Designing a minibinder around a tryptophan on a Streptomyces primase/polymerase

A tryptophan sat on a strand of our target, with leucines beside it and arginines nearby. The target was the N-terminal region of a bifunctional DNA primase/polymerase from Streptomyces, and the binder was a 77-residue minibinder. Every structure and binding effect here was computed, not measured.

The target sequence: MSNASQADSVWSGRLEPDQATRDTWSSSPHSTVLVGCGLEWDAIVIAPLERGLAALSRLGLPMDRGYPVLADYVRQELIVHVPAGTARRCTAQGTRSLTTGSWLLVPAGQRGSICATWLSIPHHTRLRFVDPGELSDALRQVDQTGAASHASLLPPP

The starting binder: MSEREKKVLKRIEELRKELANASEEKKYEEIFKLVVEFGLTLREIAFAYIVINNVASIDKEENEELLSFIEKKLKEL

Modelled complex:
Amino acid sequence: MSNASQADSVWSGRLEPDQATRDTWSSSPHSTVLVGCGLEWDAIVIAPLERGLAALSRLGLPMDRGYPVLADYVRQELIVHVPAGTARRCTAQGTRSLTTGSWLLVPAGQRGSICATWLSIPHHTRLRFVDPGELSDALRQVDQTGAASHASLLPPP
Amino acid sequence: MSEREKKVLKRIEELRKELANASEEKKYEEIFKLVVEFGLTLREIAFAYIVINNVASIDKEENEELLSFIEKKLKEL
């Protein structure tokens, strides 16, 4: 049934929200918490969403192990939590750092809203953060693969 | 949650709907009006931006631009 490409596409399946995900959305802003970044964590915003999902696949990041990852389906961006003070270590092009002076809307125990949906929910006792340097490397690898695909698409004879 | 907070949240949610197709400048102007009416904190200003634009975050540059707009408008009062 499953092959290696299915494991690699766990994150790609989140490019479009499914009905279960939409069923978790709340229209009420007081079901979410606004957090100032830079104190307990930083975050990296990756555009487009598909690129960020591909980077997490390359990292082999497990979706259910408490690595906080949000999708913003309005802007089509992925938001990946990293340790506080470390966001600048992600140097890949096309990313934005959410650190001191930034604010992030975090779902309060729900899966969130269309603009802030948990793809991987933080575990209340076992928080784990993605390493921003490894994320940066994965993004560069995704970018290289995309550029190579465009440059080398050969028509069949 | 206080009655003030309830009023602020309700007004912000109404603005999200009213301003769905509005320019960024119009959205900034309406956030400024909330600052004047309610005395919004920095957190509440960021929240208003996030909800009105239906996004997950405001980064440092975006936040500074909004706050600069508000400061300029306050000086014009």

That tryptophan was target W103. The binder laid its third helix over it, while the following loop, residues 55 to 59, ran along the strand and hydrogen-bonded to its backbone. Each mutant was made from the best design so far, the incumbent, and compared with it.

We begin with F47Y, in the binder's third helix, where phenylalanine rested on target L105. The computed result was essentially unaltered binding. Tyrosine kept that contact, so the ring probably mattered more than the added hydroxyl.

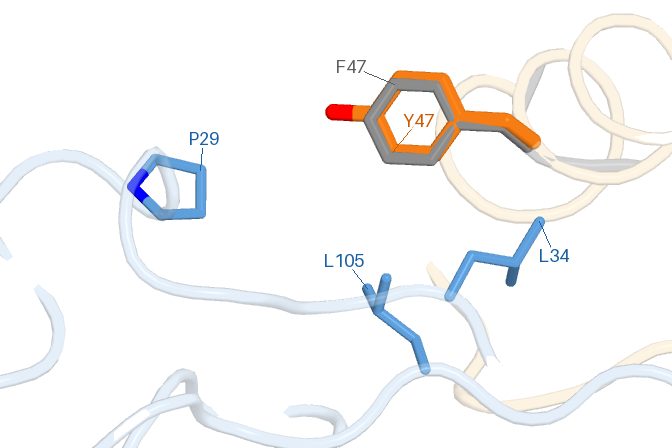
F47Y near target P29, L34 and L105, with the old side chain gray, the new one orange and target residues blue. Each close-up shows one of several predicted models, with close polar atoms joined by dashes; a bond that most other predictions lack is treated as absent in the text.

I58R changed a loop isoleucine that lay against target W103 and shared a backbone hydrogen bond with it. It left a far weaker predicted binder. The mutant could not be placed reliably on the target, perhaps because a long, charged side chain suited this hydrophobic spot poorly.

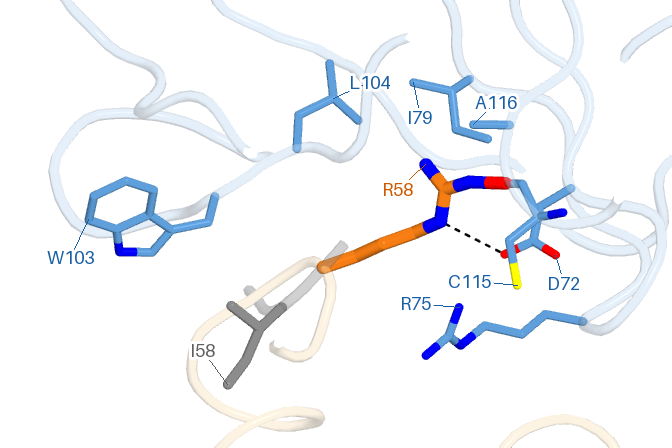
I58R among target D72, R75, I79, W103 and L104.

E62Y replaced a fourth-helix glutamate that grazed target R75 and R96. Relative to the incumbent, it weakened the predicted association. Tyrosine found no lasting partner, and the acid had probably offered useful attraction to those arginines.

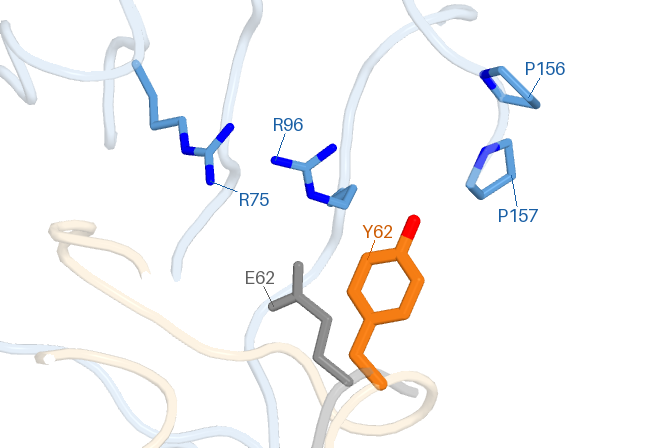
E62Y with target R75 and R96.

V51I enlarged a third-helix valine that had no consistent target contact. With it introduced, predicted affinity rose, and this mutant became the incumbent. Isoleucine just reached target P29 and L105, so its extra carbon may have extended the hydrophobic contact.

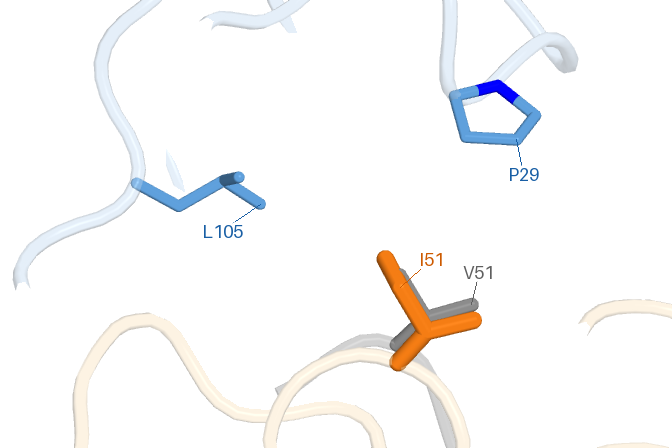
V51I with target P29 and L105.

Next door, I50F replaced an isoleucine seated on target W103 and L105. For predicted binding, it was severely detrimental. The ring added contacts with target L34 and L104, and some neighbors gained partners, but binder A46, F47 and S57 lost their hold on target W103, L34 and L98, respectively. The bulk probably forced the interface to rearrange.

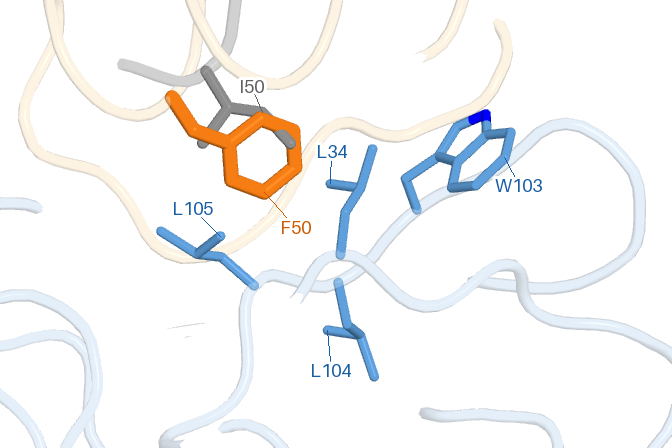
I50F with target L34, W103, L104 and L105.

Let's talk about L9P, in the first helix, where leucine leaned on target H30. It hardly changed predicted binding. That contact vanished, suggesting it was dispensable, although proline inside a helix remained a risk to folding.

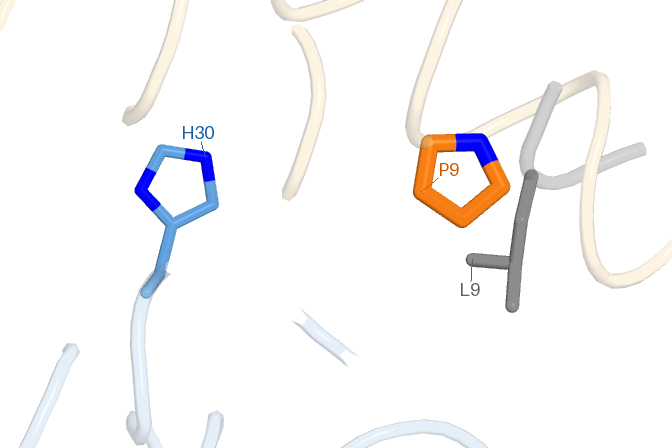
L9P with target H30.

D59W+K60Q+N63T spanned the junction of loop and fourth helix. Binder D59 had formed a salt bridge with target R96, K60 had touched target G101 and bonded to S102 through backbone, and N63 had bonded to the G101 backbone. The computed result was much weaker binding. Glutamine kept the lysine's contacts, but tryptophan merely lay against R96 and threonine lost the hydrogen bond. The missing salt bridge was a plausible cause, though it was not isolated.

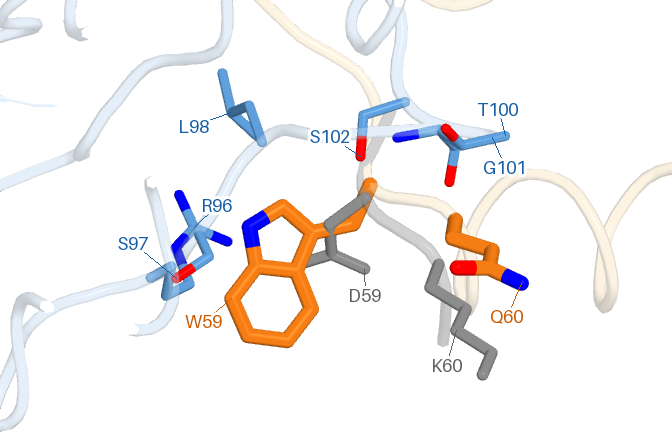
D59W and K60Q with target R96, L98, G101 and S102.

V55L altered the loop valine resting against target R75. It left a much weaker predicted binder. Leucine still touched R75, so the contacts did not explain the drop; this spot may have been particular about shape.

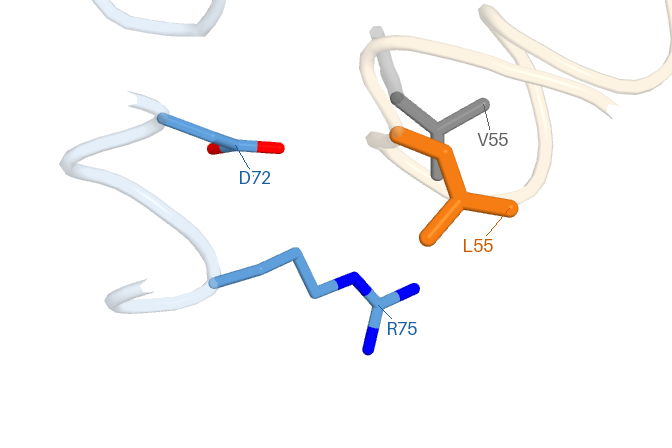
V55L with target D72 and R75.

F47V+V55I+D59N changed the ring then lying on target L34 and L105, the valine on target R75, and the acid paired with target R96. Relative to the incumbent, it greatly weakened the predicted association. The binder shifted: V47 only brushed L34, I55 stayed on R75, and neutral N59 lost the salt bridge. Reduced packing and lost charge could both have contributed.

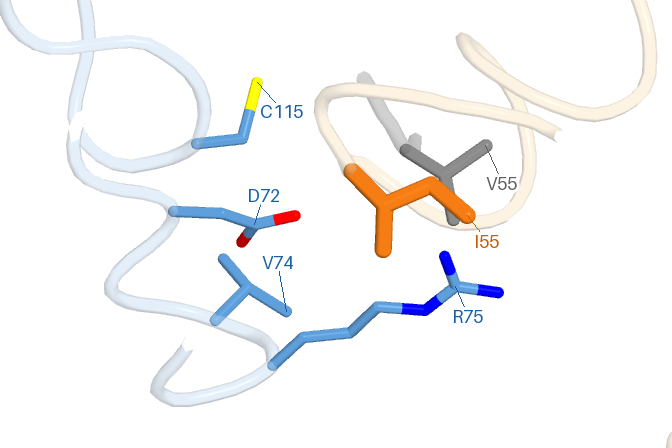
V55I with target D72, V74, R75 and C115.

L9K+R43K+K60S replaced the leucine on target H30, the lysine at target G101 and S102, and a third-helix arginine that lay on target L34 and W103 and bonded to the L34 backbone. With these introduced, predicted affinity held about steady. Binder K9 lost its contact, K43 kept the packing without the hydrogen bond, and S60 kept the lysine's contacts. A backbone-mediated bond at position 60 would plausibly tolerate such a swap.

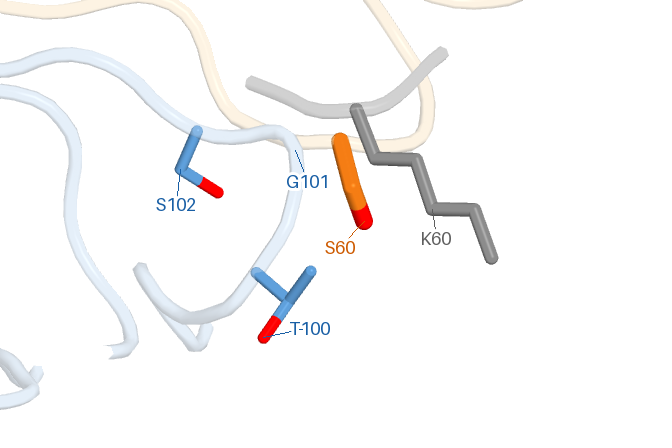
K60S with target T100, G101 and S102.

L9I returned to the binder leucine beside target H30. For predicted binding, it was roughly neutral. Isoleucine made no persistent contact, again suggesting that this position contributed little.

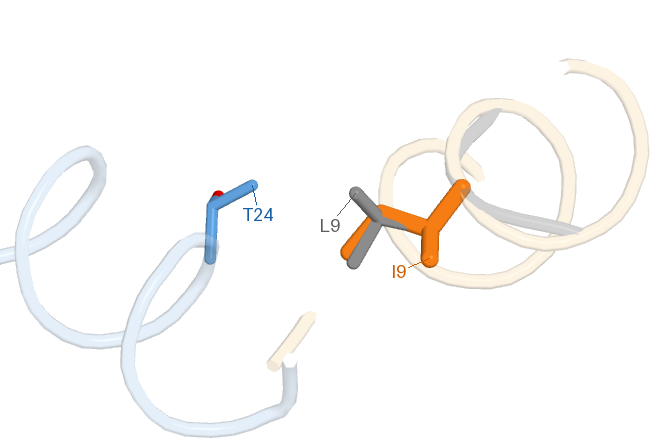
L9I near target T24, with the old binder laid onto the new pose.

Let's talk about F47L+I58F+N63W, which changed the ring on target L34 and L105, the isoleucine on target W103, and the asparagine bonded to target G101. It badly hurt predicted binding. Binder L47 kept only L34, F58 retained its backbone bond and packing, and W63 traded its hydrogen bond for contact with W103. Binder I50 lost W103, so the new rings may have crowded that tryptophan, though no single substitution could be blamed.

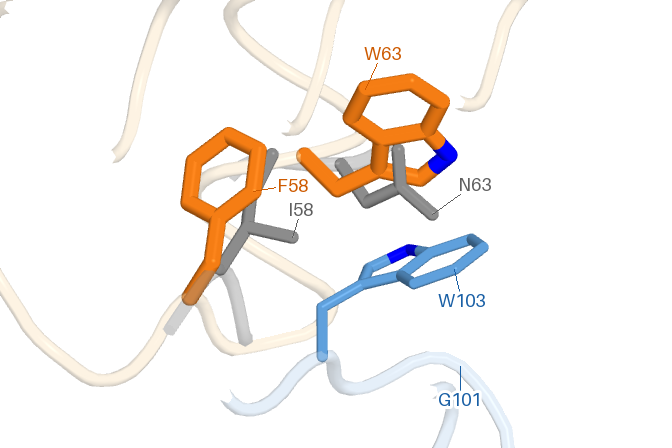
I58F and N63W with target G101 and W103.

V55L+A56W+D59W changed loop residues that touched target R75, bonded backbone to backbone with target L105, and paired with target R96, respectively. The computed result was far weaker binding, with no dependable placement on the target. V55L had already been costly alone, and two tryptophans may have further obstructed the loop's close approach.

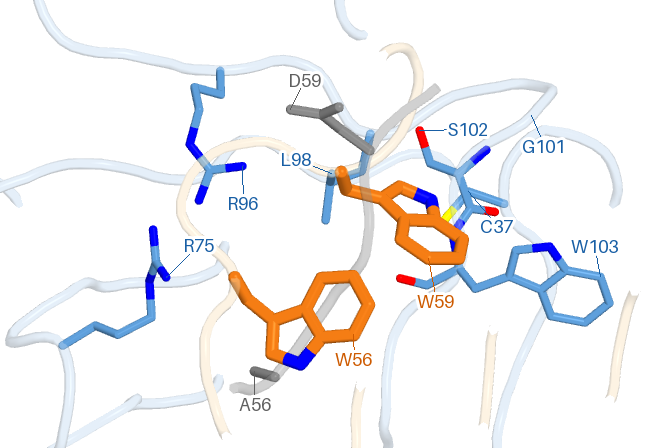
A56W and D59W with target R75, R96, L98 and W103, the mutant laid onto the earlier design's pose.

E37K+T41N+F47Y combined two positions lacking regular target contact, in the second helix and the loop after it, with the ring on target L34 and L105. It left a stronger predicted binder, and all three substitutions entered the incumbent. Binder K37 and N41 still had no stable partner, and Y47 rested on L34 alone. The contacts offered no explanation, and F47Y by itself had been neutral in the starting design.

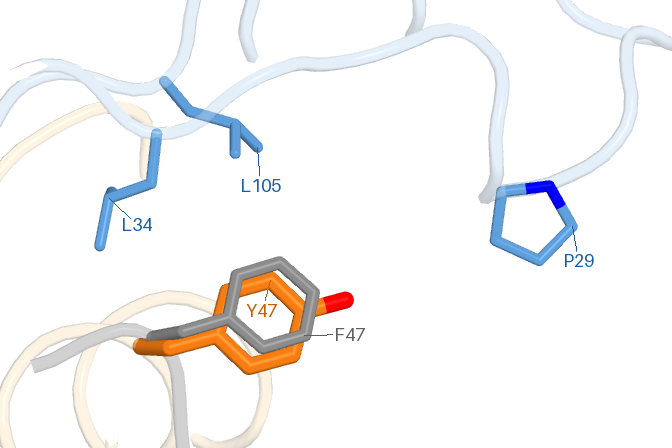
F47Y with target P29, L34 and L105.

A46I enlarged a third-helix alanine sitting on target W103. Relative to the incumbent, it weakened the predicted association. Isoleucine also reached target L34, and binder Y47 regained target L105, but binder I50 lost W103 and binder E62 lost a salt bridge it had by then formed with target R75. The larger group probably nudged the helix out of position.

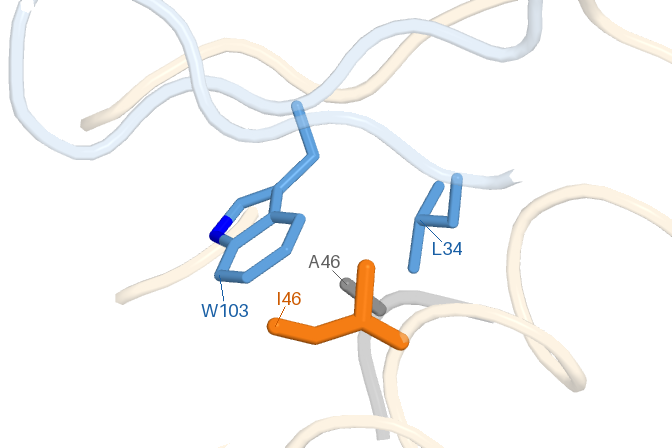
A46I with target L34 and W103.

I50A shortened the binder isoleucine lying on target W103 and L105. With it introduced, predicted affinity rose, and this mutant became the incumbent. Alanine only skimmed target L34. Binder L9, Y47 and S57 gained contacts with target P29, L105 and R75, respectively, while S57 lost target L104 and binder N63 lost its bond to target G101. Together with I50F, this suggested that less bulk here let the surrounding residues settle better.

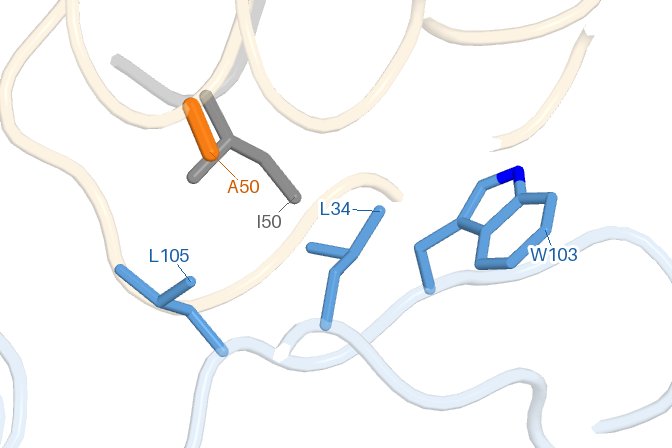
I50A with target L34, W103 and L105.

That was the best design overall. It carried E37K+T41N+F47Y+I50A+V51I and was predicted to bind far better than the start, with a confidently modelled interface.

The final binder: MSEREKKVLKRIEELRKELANASEEKKYEEIFKLVVKFGLNLREIAYAYAIINNVASIDKEENEELLSFIEKKLKEL

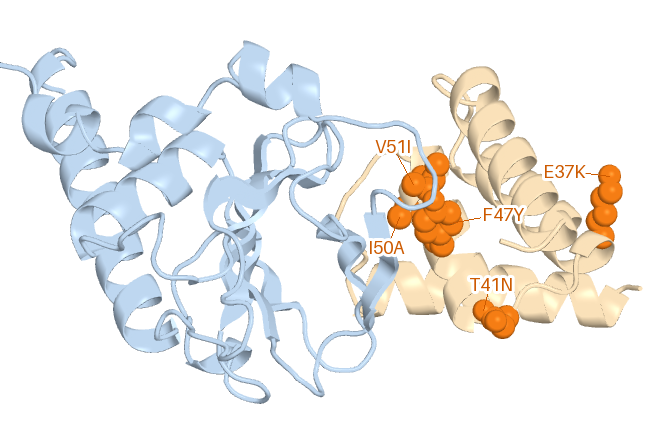
The final complex, with the target pale blue, the binder pale orange and side chains that differ from the start as orange spheres.

So what did this target want? The predictions favored a binder loop held along the target strand, with A56 and I58 bonded to the backbone of target L105 and W103. They favored keeping valine at binder position 55, isoleucine at 58, and acids at 59 and 62 facing target R96 and R75, although position 59 was changed only in combinations. In the third helix they favored alanine at 46 and 50, an aromatic ring at 47 over target L34 and L105, and isoleucine at 51 reaching L105. Binder position 9 was permissive, and in one combination 43 accepted lysine and 60 serine. The changes to avoid were extra bulk at 46 or 50, leucine at 55, arginine at 58 and tyrosine at 62. Around target W103, the predictions rewarded a close fit more than additional contacts.